# Designing a minibinder against a Chloroflexota M67 family metallopeptidase

The target is an M67 family metallopeptidase from a Chloroflexota bacterium.

Target sequence: MTFTVPGPVMDEINGHGEKSYPEEGAGLILGLSEGEHREARQVLPMPNHFDSHKRGRRYRLDPQEILQAEERAEQLGLEVIGVFHSHPDHPSAPSQTDLDWAVPWYVYLITSIEKGAASETRAWRMLEDHSRMVEEILEIKDGDG

Starting binder sequence: MSRVIQRITYGVRRGPPPGRDRNMIVQLLQLAQAARSARQRRAVDRRADRLADHLGGLLDADVRVTVTRHDPDTTTLTIEEIR

Modelled complex:
Amino acid sequence: MTFTVPGPVMDEINGHGEKSYPEEGAGLILGLSEGEHREARQVLPMPNHFDSHKRGRRYRLDPQEILQAEERAEQLGLEVIGVFHSHPDHPSAPSQTDLDWAVPWYVYLITSIEKGAASETRAWRMLEDHSRMVEEILEIKDGDG
Amino acid sequence: MSRVIQRITYGVRRGPPPGRDRNMIVQLLQLAQAARSARQRRAVDRRADRLADHLGGLLDADVRVTVTRHDPDTTTLTIEEIR
């Protein structure tokens, strides 16, 4: 599968991760799916509602905020297609907690924030049998569309 | 007739600790309990359909997932195999 993200959207993801550092930043991705291709159209950065002393290692999104994102997506003719979150001072790969909570129908963008600066983003997908997450092809598009 | 495979009730009084499949169920129940509008309930139903499709693939069966909200504190998820 291929996941396409417009440059300005990727800048917003990076900015939220940097602003949240040294805690994990998180939010939802709104976009479209067509066959083996998904395209981000916008993101909704969200507050991290996990325990404050553990937010450097975990994130949690509020159920009401998720439902509000679903409403916004429907109004825009979009879907909630994934989650983005940051790993302060850790690689852009899934943690065990990410594996435990992932669903097969979302893309997961994980951005490494190294000493407060966004470094690398990778896209991940949970396999249908929940055995592991696999890396997806991530394409960042120039802002001209 | 359909057969009930699993019935899970979520509320302030309980919820089992989840594994990976249970985590998807927990997420769905949390969203169902939080939903307040018809539009939000439709979003919950769409997620229930995705869970049904997923479980159907695992069980090689037609599966239905129904979310029933009894009151603000109690939501039941019913997972059924369709015959």
């Amino acid at each position: 599968m291929t996941f396409t993200v417009p440059g300005p959207v990727m800048d917003e993801i990076n900015g939220h991760g940097e602003k949240s550092y040294p805690e994990e930043g998180a939010g939802l991705i709104l976009g479209l799916s067509e066959g083996e291709h998904r395209e981000a159209r916008q993101v909704l950065p969200m507050p991290n509602h996990f325990d404050s002393h553990k937010r450097g290692r975990r994130y949690r999104l509020d159920p009401q905020e998720i439902l509000q994102a679903e409403e916004r997506a429907e109004q825009l003719g979009l879907e909630v297609i994934g989650v983005f979150h940051s790993h302060p001072d850790h690689p852009s790969a899934p943690s065990q907690t990410d594996l435990d909570w992932a669903v097969p129908w979302y893309v997961y963008l994980i951005t490494s924030i190294e000493k407060g600066a966004a470094s690398e983003t990778r896209a991940w997908r949970m396999l249908e049998d929940h055995s592991r997450m696999v890396e997806e092809i991530l394409e960042i598009k120039d802002g001209d569309g | 007739m359909s057969r009930v495979i699993q019935r899970i009730t979520y509320g302030v009084r309980r919820g089992p600790p989840p594994g990976r499949d249970r985590n998807m169920i927990v997420q769905l129940l949390q969203l169902a309990q939080a939903a307040r509008s018809a539009r939000q309930r439709r979003a919950v139903d769409r997620r229930a359909d995705r869970l049904a499709d997923h479980l159907g693939g695992l069980l090689d069966a037609d599966v239905r997932v129904t979310v029933t909200r009894h009151d603000p504190d109690t939501t039941t998820l019913t997972i059924e195999e369709i015959r």

All structures and binding outcomes here come from computer prediction, and none is measured experimentally.

## The start of the binder's second helix

The first design replaces Arg39 with Asn and is predicted to be harmless. Asn still rests against the target's Glu71 but gives up the salt bridge to Glu74, so that charge pair appears dispensable. The starting binder remains the parent sequence, which changes only when a design improves on it.

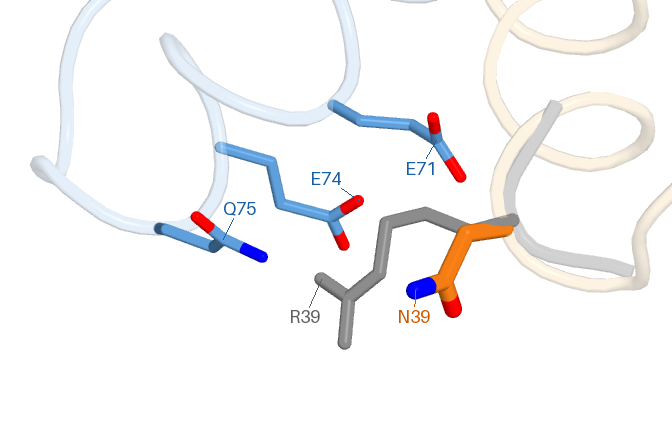
Arg39 to Asn near the target's Glu71, Glu74 and Gln75, with the old side chain gray, the new one orange and target residues blue. Throughout, dashed lines are the polar contacts of just the one model drawn; the text follows the consensus of the predictions, so the two can differ.

Changing Gln40 to Asn brings a large predicted loss. Gln40 hydrogen-bonds to the target's Gln64 and Glu71 and lies against Leu67. The variant cannot be placed reliably on the target, perhaps because an amide one carbon shorter cannot reach both partners.

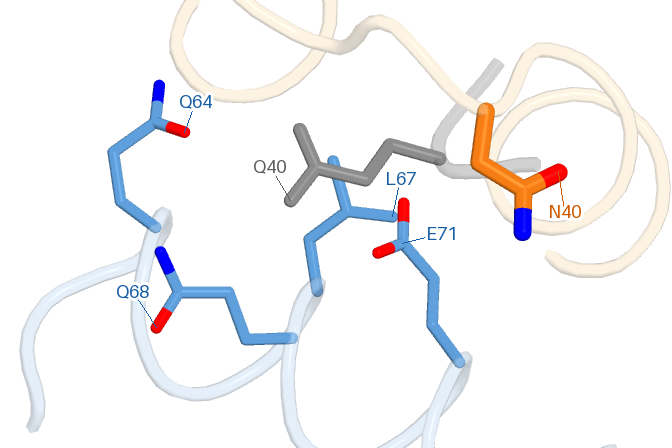
Gln40 to Asn, with the target's Gln64, Leu67, Gln68 and Glu71.

With Gln40 to Leu, computed binding also goes down sharply, and the binder's placement is again uncertain. Leu could suit the target's Leu67, but its side chain forms no hydrogen bonds. Together, the two replacements suggest that this position needs both reach and a polar tip.

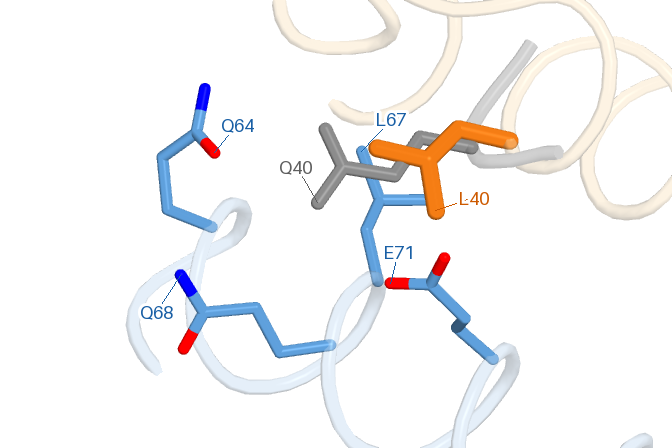
Gln40 to Leu, with the target's Gln64, Leu67, Gln68 and Glu71.

Combining Arg36 to Ala with Val44 to Lys is predicted to be very harmful. In the parent sequence, loop residue Arg36 only grazes the target's Gln64, and Val44 only grazes Leu67. Such light contacts do not explain the result, and the variant yields no dependable complex in which to separate the two effects.

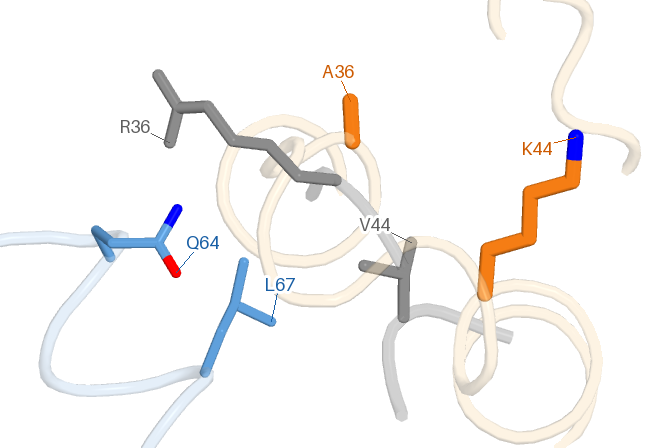
Arg36 to Ala and Val44 to Lys, overlaid on the parent's pose, with the target's Gln64 and Leu67.

## The target's Trp105 region and nearby acidic residues

Met24 to Tyr, in the first helix, leaves computed binding about level. Tyr keeps Met's contacts with the target's Val103, Trp105 and His130, reaches Pro104 and adds a hydrogen bond to His130. The patch seems to accept either bulky side chain, and Met stays.

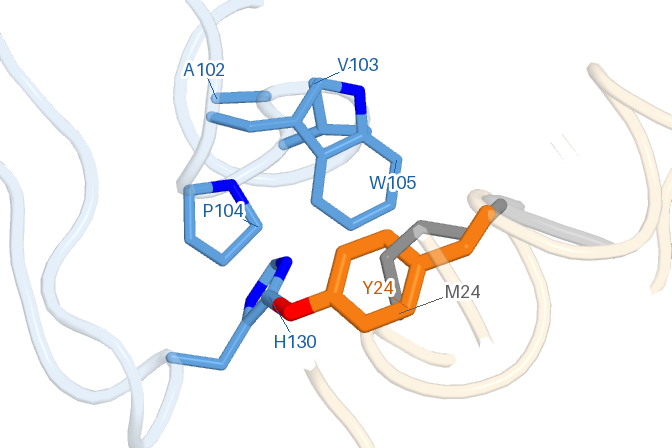
Met24 to Tyr beside the target's Val103, Pro104, Trp105 and His130.

Arg46 to Phe, in the second helix, gives a predicted loss. Arg forms a salt bridge with the target's Glu70, whereas Phe finds no lasting partner. A nonpolar ring is probably a poor match for this acidic surface.

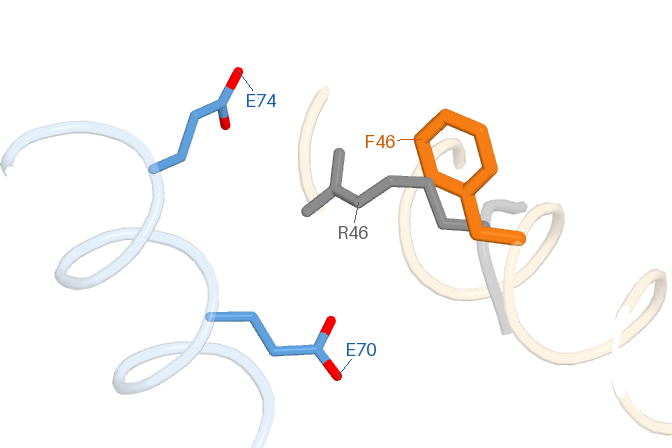
Arg46 to Phe, with the target's Glu70 and Glu74.

Replacing Arg20 with Ser, in the loop before the first helix, is predicted to be harmless. Arg hydrogen-bonds to the backbone of the target's His130, and Ser bonds to that residue through its own backbone. The long side chain therefore looks optional, though the parent sequence keeps it.

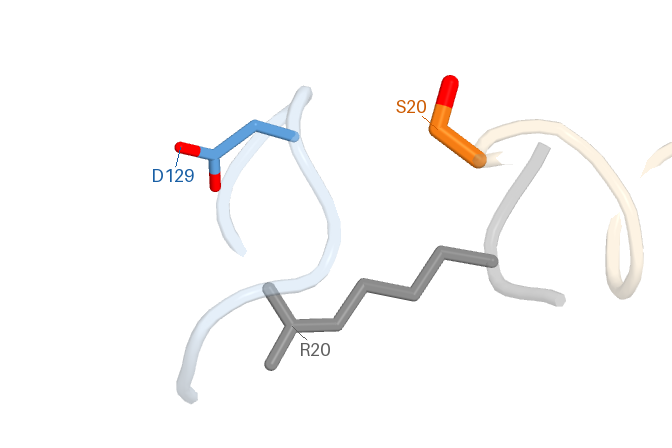
Arg20 to Ser near the target's Asp129, with the old binder overlaid on the new pose.

Pro18 to Ser, in the same loop, produces no clear predicted change and is not retained. Neither residue makes sustained contact with the target.

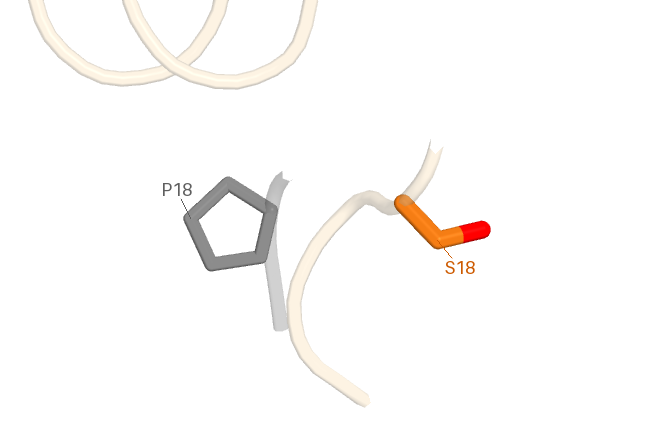
Pro18 to Ser, with the old binder overlaid on the new pose and no target residue near enough to show.

Computed binding goes down when His54 becomes Gly. His sits against the target's Trp105, while Gly merely brushes Glu128. Losing the ring contact may account for this, as may Gly's tendency to loosen the second helix.

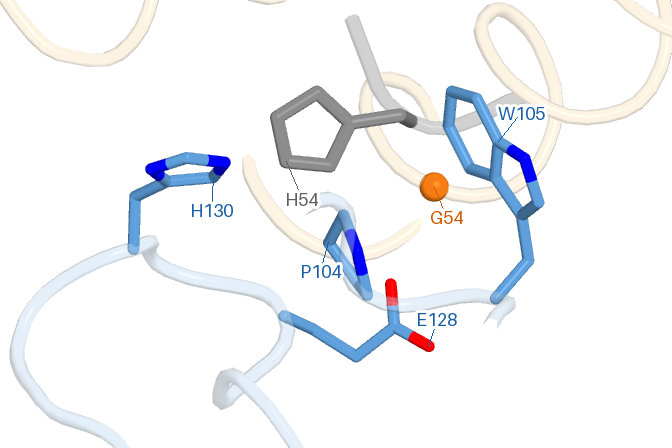
His54 to Gly, with the target's Pro104, Trp105, Glu128 and His130.

A design pairing Leu31 to Phe with His54 to Lys is predicted to be harmful. In the first helix, Phe touches the same target residues as Leu: Pro63, Ile66 and Leu67. Lys leaves Trp105 and hydrogen-bonds to the backbone of Glu128. The binder's Met24 and Ala43 also lose contacts, and neither replacement can be blamed individually.

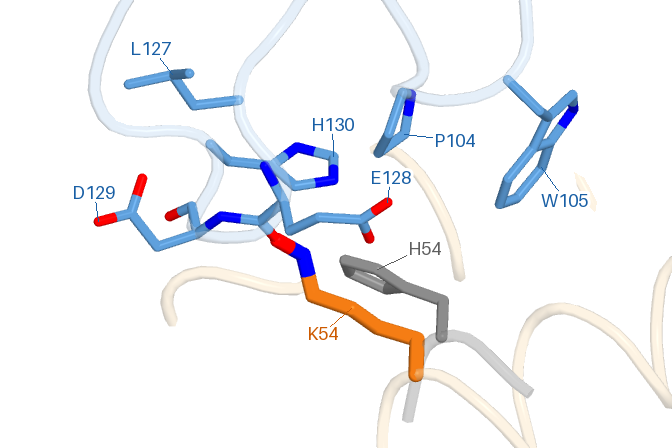
His54 to Lys, with the target's Trp105, Glu128 and neighboring residues.

## The binder's first helix and the loop after it

Arg36 to Met results in a predicted loss. Met lies more fully against the target's Gln64 than Arg does, so the contacts do not explain the outcome. Arg's positive charge may help near a target helix rich in glutamates.

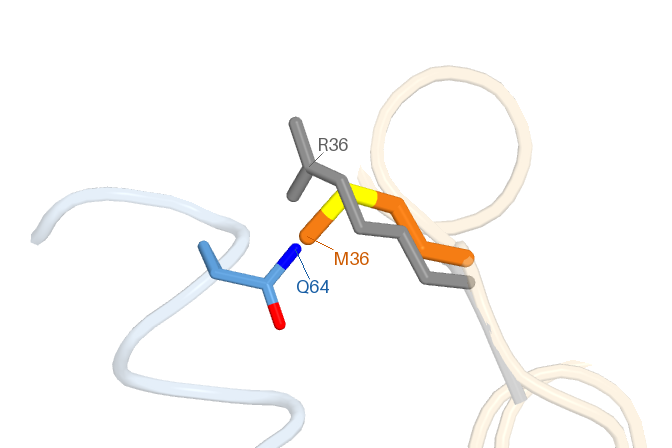
Arg36 to Met beside the target's Gln64.

Gln30 to Glu delivers a predicted gain. Gln only skims the target's Arg60 and Pro63, but Glu forms a salt bridge with Arg60. The likely benefit is a complementary charge added with almost no change in shape. This design becomes the parent sequence.

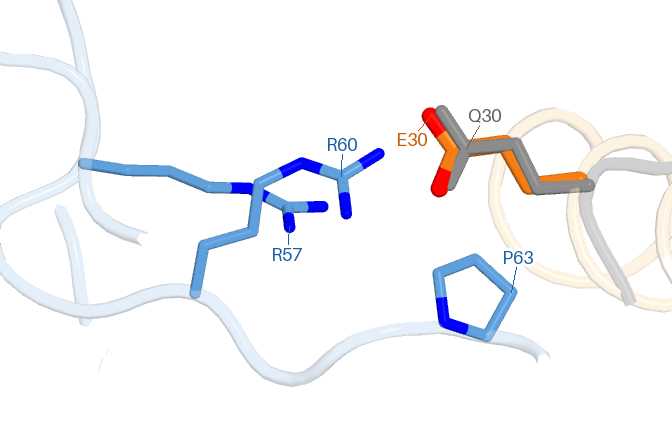
Gln30 to Glu, with the target's Arg57, Arg60 and Pro63.

Arg36 to Asp sends computed binding down. In the new parent sequence Arg rests against the target's Gln64, which the shorter Asp hardly reaches. Every design that removes Arg36 so far does worse in prediction, consistent with a role for its charge.

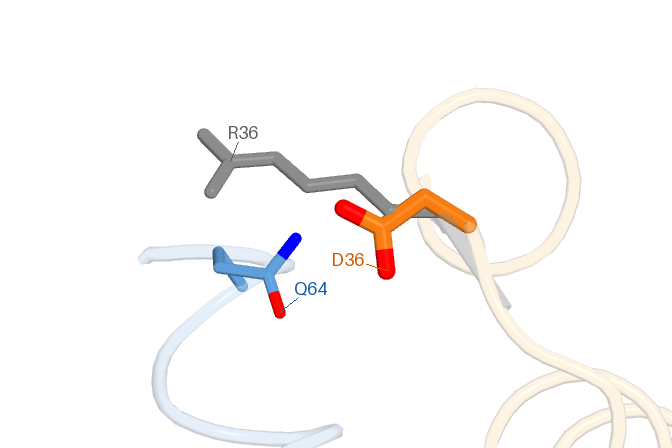
Arg36 to Asp beside the target's Gln64.

Together, Gln27 to Ile and Arg39 to Asn cause a large predicted loss. Gln27 contacts the target's Trp101 and hydrogen-bonds to its backbone, whereas Ile lies against Val103 and Trp105 instead. Asn39 again lacks the Glu74 salt bridge, and the binder's Val26, Arg47 and His54 each lose a contact. Because Asn39 alone is tolerated in the starting binder, Ile27 is the likelier cause, but it is never tested alone.

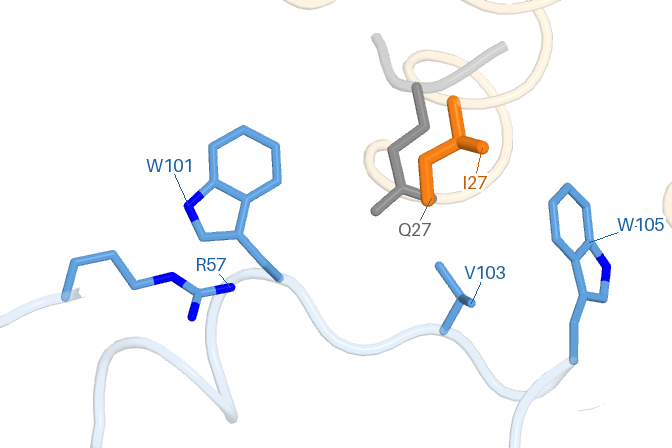
Gln27 to Ile, with the target's Arg57, Trp101, Val103 and Trp105.

Asn23 to Tyr is predicted to be harmful. Asn touches the target's Trp101 and hydrogen-bonds to the backbone of Asp100. Tyr contacts both residues without that bond, and here its extra surface apparently does not compensate.

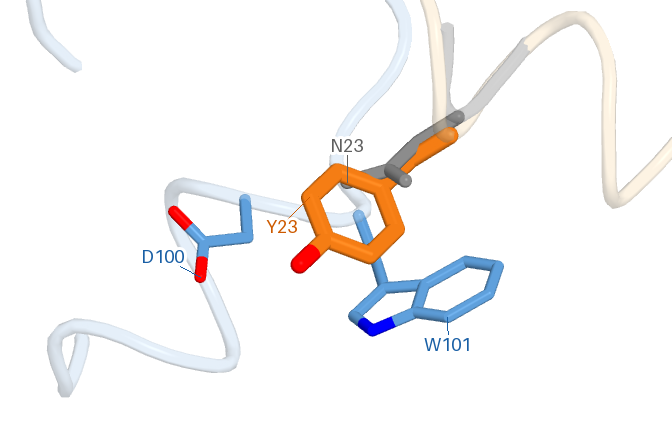
Asn23 to Tyr beside the target's Asp100 and Trp101.

## The target's Glu70 face and Trp101

Computed binding goes up with Ala43 to Ile plus Arg47 to His, both in the second helix. Ala touches only the target's Glu70, while Ile spans Leu67, Glu70, Glu71 and Glu74. His keeps a hydrogen bond to Glu70 in place of Arg's salt bridge and drops the bond to Tyr106. Ile may fill space along the target helix, meeting Leu67 and the glutamates' nonpolar stems, although neither replacement is isolated. Both enter the parent sequence.

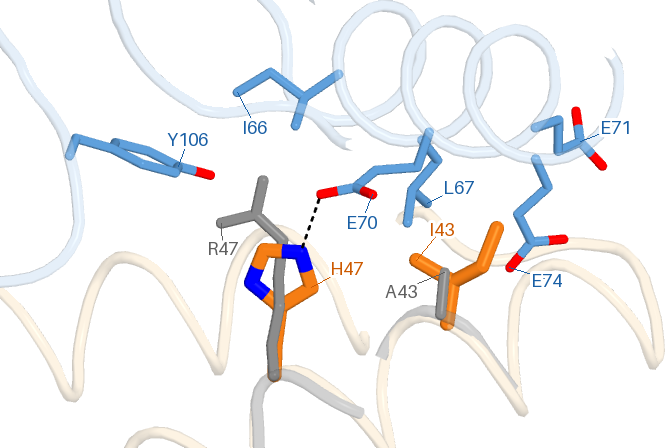
Ala43 to Ile and Arg47 to His, with the target's Leu67, Glu70, Glu71, Glu74 and Tyr106.

On this parent sequence, Asn23 to Tyr is predicted to be harmless. Tyr again contacts the target's Asp100 and Trp101 and forfeits the backbone hydrogen bond. The local contacts do not explain why the cost disappears, though a better fit elsewhere might cushion it. Asn stays.

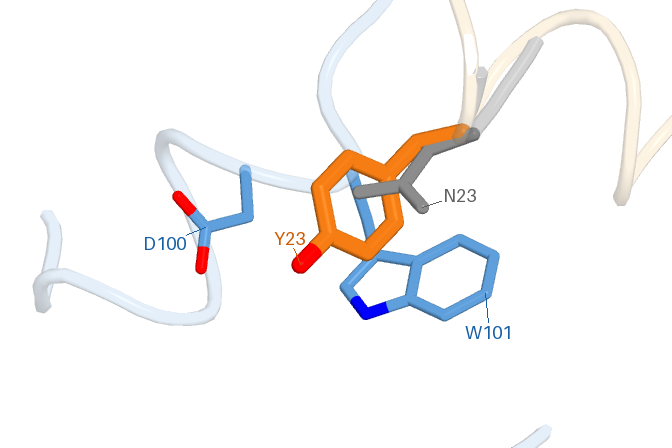
Asn23 to Tyr in the updated parent, beside the target's Asp100 and Trp101.

Val26 to Leu together with Arg69 to His leaves computed binding essentially unchanged. Leu loses Val's contact with the target's Trp101, suggesting that this first-helix contact contributes little. Position 69, in a binder strand, has no consistent target partner with either side chain. Neither replacement is kept.

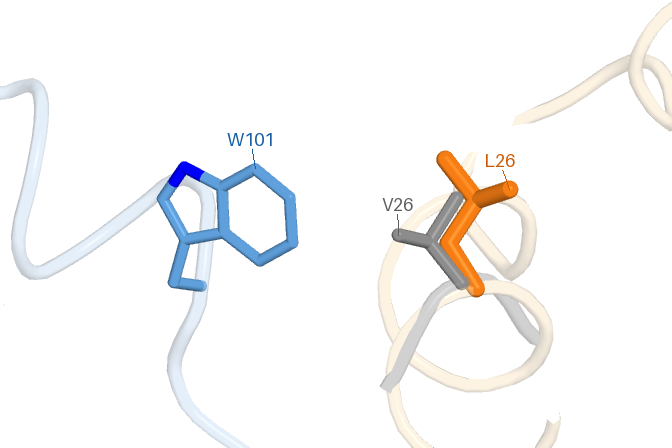
Val26 to Leu near the target's Trp101.

## The complete interface

The best design carries Gln30 to Glu, Ala43 to Ile and Arg47 to His. It shows a large predicted gain over the starting binder, and its interface is modelled with confidence.

Final binder sequence: MSRVIQRITYGVRRGPPPGRDRNMIVQLLELAQAARSARQRRIVDRHADRLADHLGGLLDADVRVTVTRHDPDTTTLTIEEIR

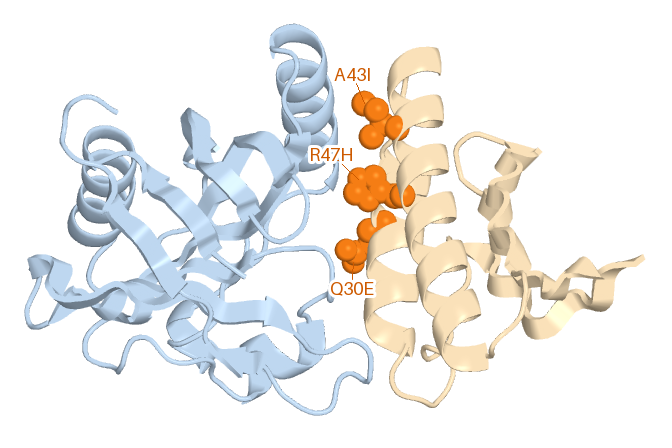
The final complex, with the target pale blue, the binder pale orange and side chains that differ from the start as orange spheres.

Along the target helix from Pro63 to Glu74, the predictions favor nonpolar contact bordered by polar partners. The binder's Leu31 covers Pro63, Ile66 and Leu67, and Ile43, introduced alongside His47, extends that coverage. Gln40 appears to need its full length and its amide to bridge the target's Gln64 and Glu71. The favored charges are an acid at binder position 30, facing Arg60, and Arg at positions 36 and 46, near Gln64 and the glutamates respectively.

Around the target's Trp101 and Trp105, the predictions favor keeping the binder's Gln27 and His54, with a bulky Met or Tyr at position 24. Asn23 is the safer choice over Tyr, while positions 18, 20, 26, 39 and 69 tolerate the replacements tried in at least one design. The predictions argue against shortening Gln40 or making it nonpolar, removing the positive charge at 36 or 46, and placing Gly at 54.